Nanobody variants against a bacterial DUF3263 domain-containing protein

A helical histidine sat in the binding site of the target, a bacterial DUF3263 domain-containing protein, with hydrophobic and polar helix residues around it and a loop nearby. The binder was a 126-residue nanobody. All structures and binding effects here came from computation, not from measurement.

Target sequence: MPFEYSPEVLQVLAEHGVRPTASTPPALVKDHVTTLYLYELRSLRAAMMREEFPKREYADRVARLRSRYRLMSLSSERWVKKA

Starting nanobody: EVQLVESGGGVVQPGGSLRLSCAASGFTLSDYSIYWYRQAAGIERELIASINVLGNTYYVDSVKGRFTISRDNSENTMYLQMNSLRAEDTGLYYCAKIDVFFTDFDFNNTRNVDVWGQGTLVTVSS

The predicted pose of the binder on its target:
């Protein structure tokens, strides 16, 4: 059955470089977005450990990163229009 | 080097069970969603199941209720318990890790796969 993603969700996904098709289950897209977030978080921690910014800034940088991934807080059923 | 190795395939009668393993090396399995695909003769590989970074599972309708994914993080290994096997479950079974930077989210399009295992053959006798 085809999925109809909401335009607002598609716009946010496109900002992450994520372009689901009509056959893409939203749960699987959310799995990928979660992986992207965790990948970026590990990269941010590595940058802190390499002293690319002061350790005291880490919490604020994590908060900014998390705010770009607010779709993760929405259940994937709400990413698509009801059939 | 990043690798996935499947094992546990074999020949079973209809209604039988098998447990497949997918052992990962070169990366931490639980940092990614990991996928099971299968390929019957003359058919493209198809997604059948996955486990995400949080341990939540997804199954396609044809295997839901019969197959169960589990993961042992201390062994860096994912498992697929296959019960109530049918003749149509015959095929090569692969585990896969998808590239975090790909842009096309068609899971039936296997060009997005970062790493494939070599596959393990499951034969359900007819």
């Amino acid at each position: 059955m085809p999925f109809e993603y909401s335009p607002e969700v598609l716009q946010v996904l496109a900002e992450h470089g994520v372009r689901p098709t009509a056959s893409t289950p939203p749960a699987l897209v959310k799995d990928h977005v979660t992986t992207l977030y965790l990948y970026e978080l590990r990269s941010l921690r590595a940058a802190m450990m390499r002293e690319e910014f002061p350790k005291r800034e880490y919490a604020d940088r994590v908060a900014r990163l998390r705010s770009r991934y607010r779709l993760m807080s929405l259940s994937s059923e709400r990413w698509v229009k009801k059939a | 080097e990043v690798q996935l190795v499947e094992s546990g395939g074999g020949v079973v009668q209809p209604g039988g069970s098998l447990r497949l393993s997918c052992a990962a090396s070169g990366f931490t399995l639980s940092d990614y969603s990991i996928y099971w695909y299968r390929q019957a003769a003359g058919i493209e590989r198809e997604l059948i199941a996955s486990i995400n970074v949080l341990g939540n599972t997804y199954y396609v309708d044809s295997v839901k209720g019969r197959f169960t994914i589990s993961r042992d993080n201390s062994e860096n290994t994912m498992y697929l318990q296959m019960n109530s096997l049918r003749a149509e479950d015959t095929g090569l079974y692969y585990c896969a890790k998808i590239d975090v930077f790909f842009t096309d989210f068609d899971f039936n399009n296997t060009r997005n796969v970062d790493v494939w295992g070599q596959g393990t053959l499951v034969t359900v006798s007819s």

Residues were numbered sequentially along each chain, with no antibody scheme. Each trial put one mutation into the template, meaning the best design so far.

In trial 1, predicted affinity following F101→I turned out lower than for the starting template. In the nanobody's CDR3, F101 had rested against target Y39. The variant could not be placed reliably on the target, so a preference for ring against ring remained an inference.

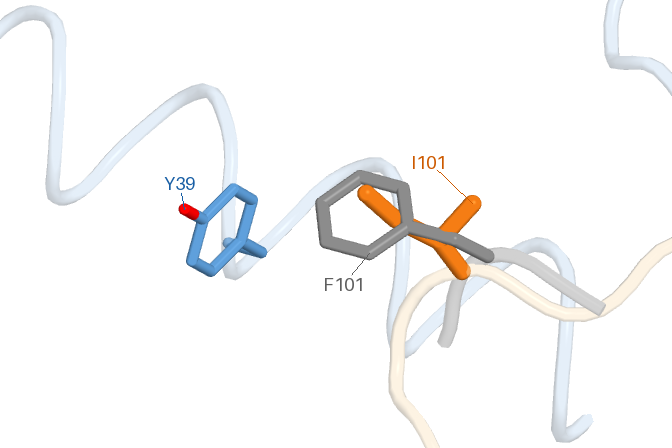
F101→I beside target Y39, with the old side chain in gray, the new one in orange and the target in blue. Each close-up shows one of several predicted models, with close polar atoms joined by dashes; the discussion ignores those that don't recur across predictions.

Trial 2 put S33→K on the binder, and computed binding went down against the template. This CDR1 serine had only grazed target D31 and T35. Lysine might have paired with the aspartate, but no dependable complex emerged, possibly because the long side chain lacked room.

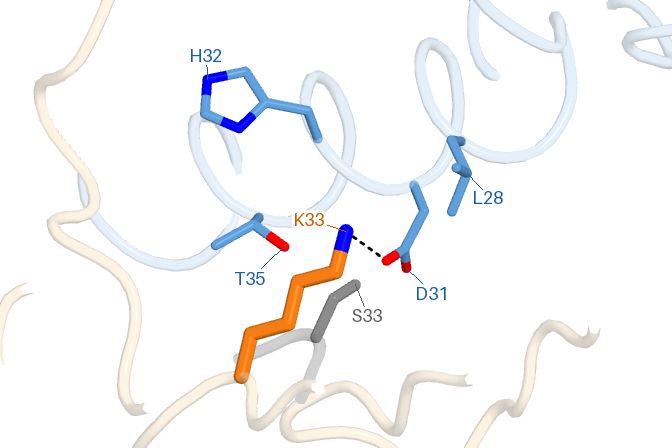
S33→K with target L28, D31, H32 and T35.

Per the model, V100→Y in trial 3 probably impaired recognition of the target. The CDR3 valine had touched target Y39 and hydrogen-bonded through its backbone to H32, the site's histidine. With tyrosine the binding geometry was uncertain, and its ring may have been too bulky.

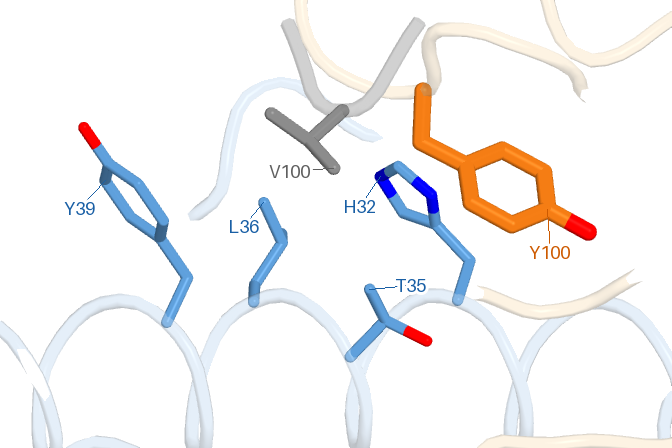
V100→Y among target H32, T35, L36 and Y39.

In silico, D106→T in trial 4 lowered affinity for the target. The CDR3 aspartate had made only glancing contact with target T24, and the variant had no trustworthy placement, so the contacts did not explain the loss.

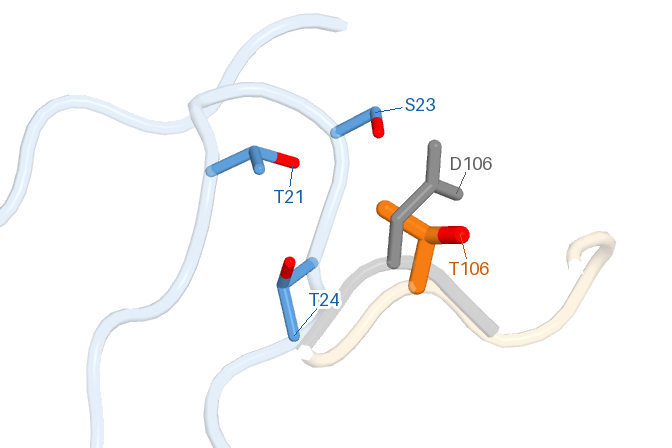
D106→T near target T21, S23 and T24.

Under the V100→L variant of trial 5, interaction with the target was predicted to be strongly favoured. Leucine kept the backbone hydrogen bond to target H32 and the contact with Y39, and also reached T35 and L36. Elsewhere, binder F105 gained contact with target T24. The longer aliphatic side chain seemed to fill a hydrophobic patch that valine had only partly covered. This variant became the template.

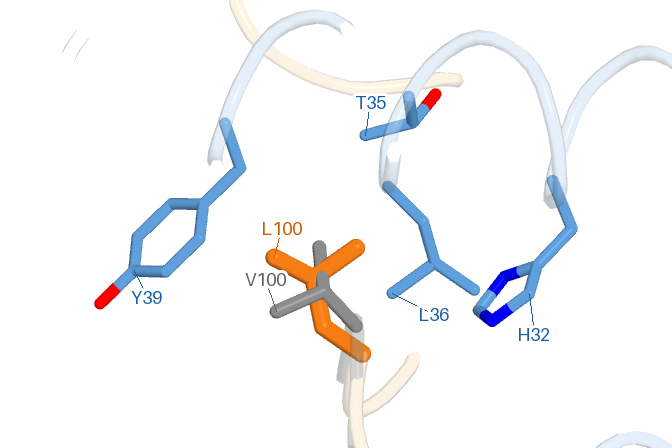
V100→L against target H32, T35, L36 and Y39.

In trial 6, modelled affinity following N52→H came out far lower. The CDR2 asparagine had lain against target D31 and hydrogen-bonded to it. Histidine bonded to that residue's backbone and to target T35 and touched T34, while binder L54 met target L38. However, the binder's own D31 lost its salt bridge and packing with target R42, and binder V53 left target T34. The ring may have made its contacts by displacing more valuable ones.

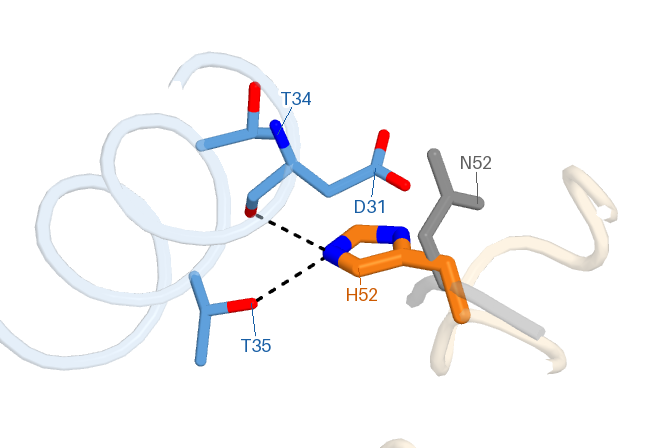
N52→H with target D31, T34 and T35.

Trial 7 placed S33→R on the binder, and predicted binding fell far below the template's. Where serine had brushed target D31 and T35, arginine gave no reliable bound arrangement. Together with the lysine result, this suggested that a long, positive side chain did not fit here, despite the nearby acid.

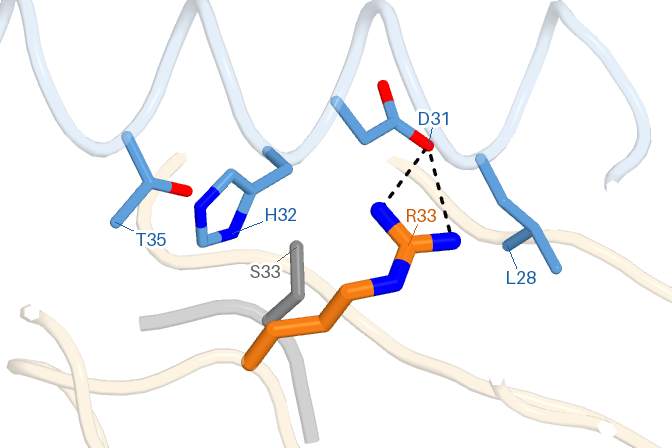
S33→R near target L28, D31, H32 and T35.

According to the model, F107→P in trial 8 enhanced recognition of the target. Phenylalanine had contacted target T24 and L28, and proline kept only L28. Other CDR3 residues gained, however: F101 reached target L36, F105 met target L28, and D106 hydrogen-bonded to target T21. Proline restricts the backbone and may have held the loop in a better-fitting shape. The mutation joined V100→L in the template.

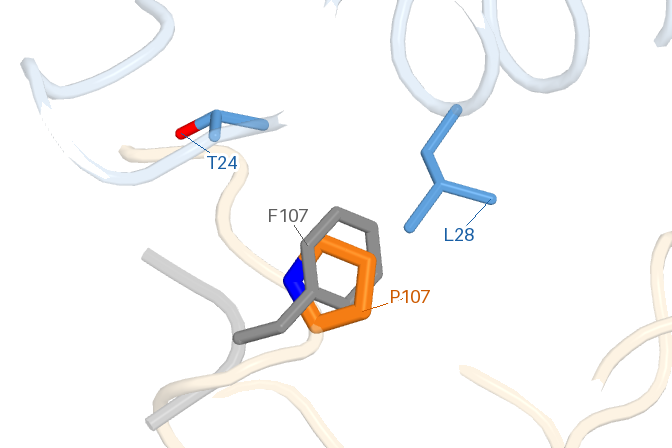
F107→P beside target T24 and L28.

In trial 9, L100→T reduced affinity in silico. Leucine's backbone bond to target H32 and its packing against T35, L36 and Y39 gave way to marginal contact with H32, T35 and L36. Binder F101 also lost target L36. Threonine was presumably too short and polar for this patch.

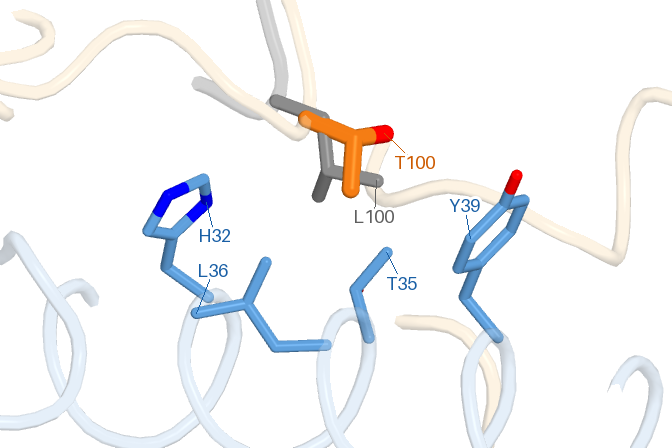
L100→T among target H32, T35, L36 and Y39.

With Y58→D in trial 10, the modelled interaction was strongly disfavoured. The CDR2 tyrosine had covered target P25 and L28, whereas aspartate reached only L28. The likely cost was trading a broad ring for a small, charged group next to nonpolar side chains.

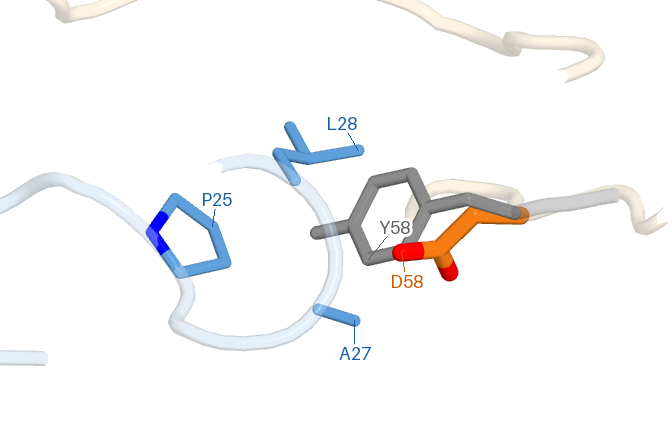
Y58→D with target P25, A27 and L28.

Computed affinity following F105→S in trial 11 turned out much lower. Phenylalanine had nestled against target T24, L28, V29 and H32, with its backbone hydrogen-bonded to R19 and T24. Serine still touched V29 and H32 and formed a hydrogen bond to the histidine, but lost the rest. Binder Y58 also left target P25, and the bonds from binder D106 and N108 to the target loop disappeared. The ring appeared to anchor much of its surroundings.

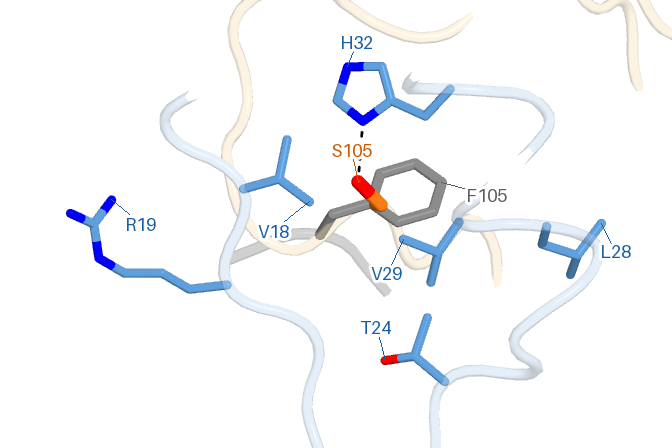
F105→S amid target V18, R19, T24, L28, V29 and H32.

Trial 12 made Y35→H on the binder, and predicted binding was sharply down against the template. Neither residue at this CDR1 position held steady contact with the target. Binder S33 gained a hydrogen bond to target T35 and binder P107 touched target T24, while binder N108 lost its bond to the backbone of target S23. These shifts did not clearly explain so large a drop. The tyrosine may have supported the binding loops indirectly.

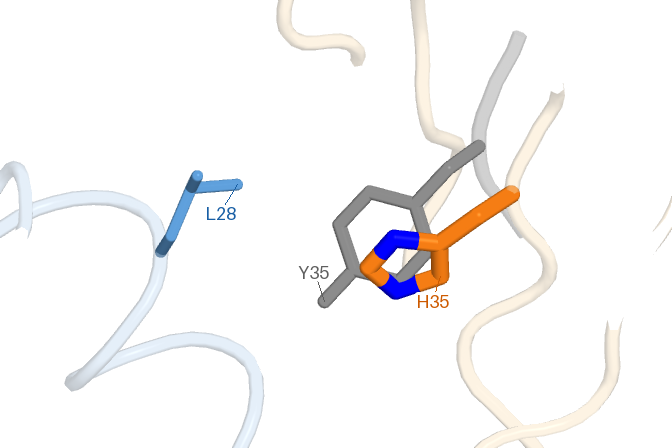
Y35→H shown with target L28.

Per the model, D104→E in trial 13 improved recognition of the target. The CDR3 aspartate had only skimmed target R19, whereas glutamate settled against T21. Because the charge was unchanged, the extra methylene and its added reach were the likely cause. The mutation was carried into the template.

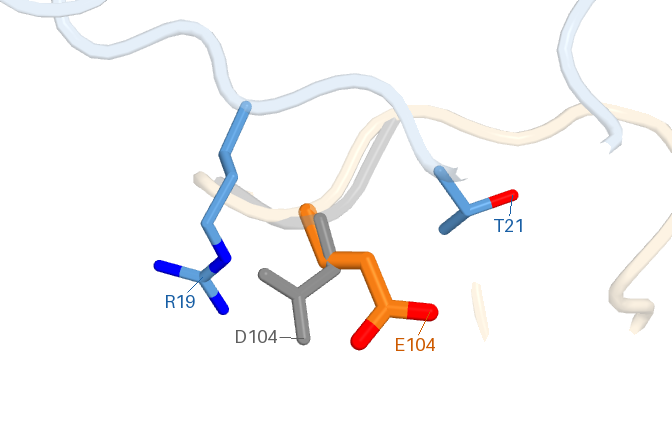
D104→E near target R19 and T21.

In silico, V53→L in trial 14 greatly lowered affinity. Both side chains at this CDR2 position lay against target T34, T35 and L38, so the contacts offered no explanation. The compact, beta-branched valine may simply have matched the helix surface better.

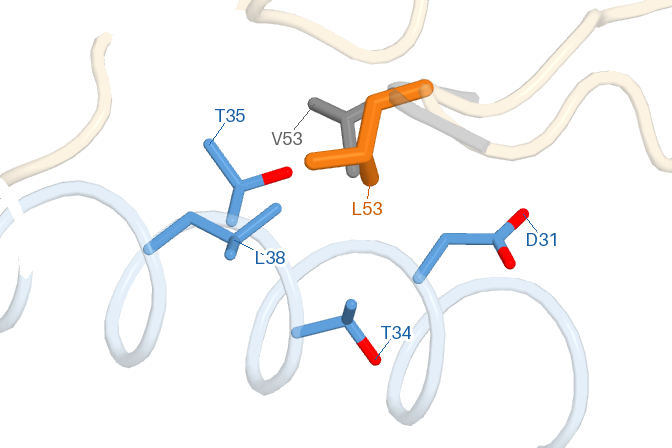
V53→L beside target D31, T34, T35 and L38.

Under the D106→Y variant of trial 15, the interaction was expected to be heavily disfavoured. In this template, aspartate hydrogen-bonded to target T21 and S23 and sat against T21 and T24. Tyrosine retained only the packing with T21, and binder E104 lost its contact there. As threonine had also fared worse earlier, a small carboxylate seemed best suited to this hydroxyl-rich loop.

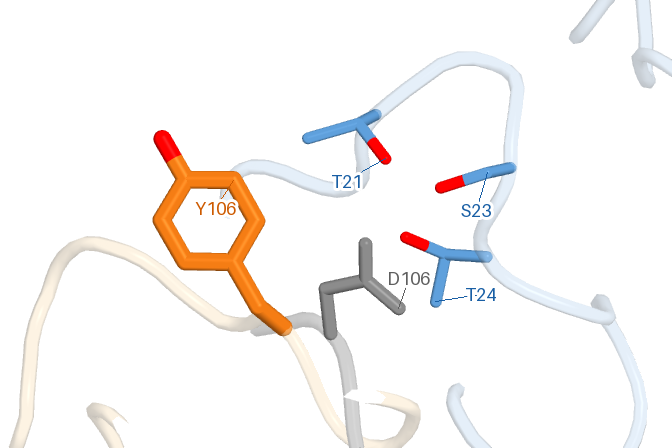
D106→Y with target T21, S23 and T24.

In trial 16, predicted affinity following F105→V was far lower. Valine preserved the backbone bonds to target R19 and T24, but packed only against H32, giving up T24, L28 and V29. Binder P107 picked up target T24 and P25, while binder V53 lost target T34 and binder N108 lost its bond to target S23. Taken with the serine result, this suggested that the position needed the ring's size as well as its hydrophobicity.

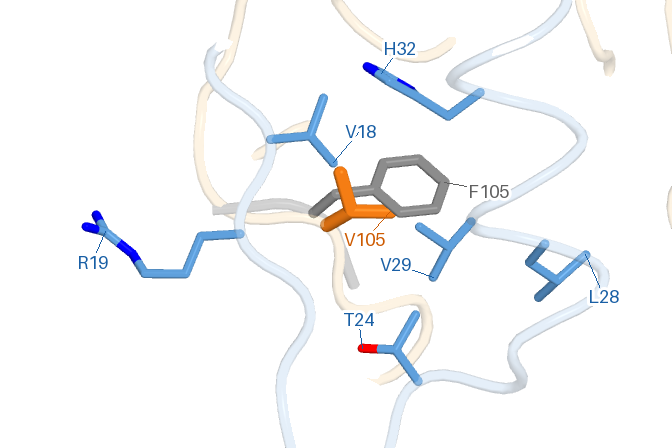
F105→V amid target V18, R19, T24, L28, V29 and H32.

The best design overall was the trial 13 template, V100→L + D104→E + F107→P. It was predicted to bind far better than the start, and its interface was modelled with confidence.

Final nanobody: EVQLVESGGGVVQPGGSLRLSCAASGFTLSDYSIYWYRQAAGIERELIASINVLGNTYYVDSVKGRFTISRDNSENTMYLQMNSLRAEDTGLYYCAKIDLFFTEFDPNNTRNVDVWGQGTLVTVSS

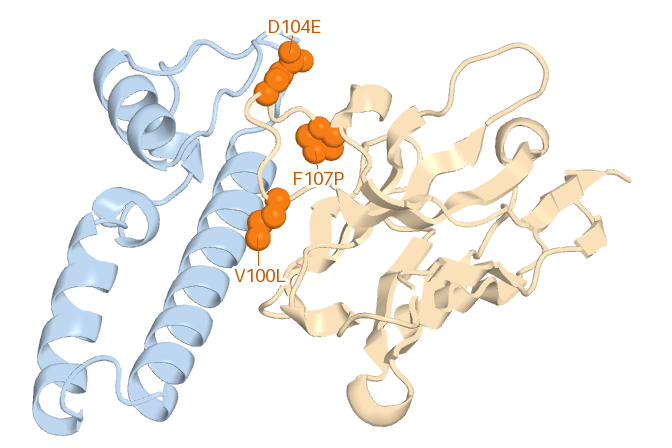
The final complex, with the target in pale blue, the binder in pale orange and the side chains that differ from the start as orange spheres.

The predictions favoured a binder that covered the target's helical surface with closely sized hydrophobic side chains. In CDR3, these were leucine at 100 against target T35, L36 and Y39, phenylalanine at 101 against Y39, and phenylalanine at 105 against L28, V29 and H32. In CDR2, they were valine at 53 against target T34, T35 and L38, and tyrosine at 58 over P25 and L28.

Along the target loop, the predictions favoured glutamate at binder position 104, a hydrogen-bonding aspartate at 106 and proline at 107, with the backbones of binder T103 and F105 paired to that of target R19. The preferred designs also kept binder N52 bonded to target D31, and binder D31 salt-bridged to target R42.

The changes to avoid, by these predictions, were long positive residues at binder position 33, larger side chains at 52 or 53, smaller ones at 58, 101 or 105, tyrosine or threonine at 100 or 106, and histidine in place of Y35, even though that tyrosine made no steady contact with the target.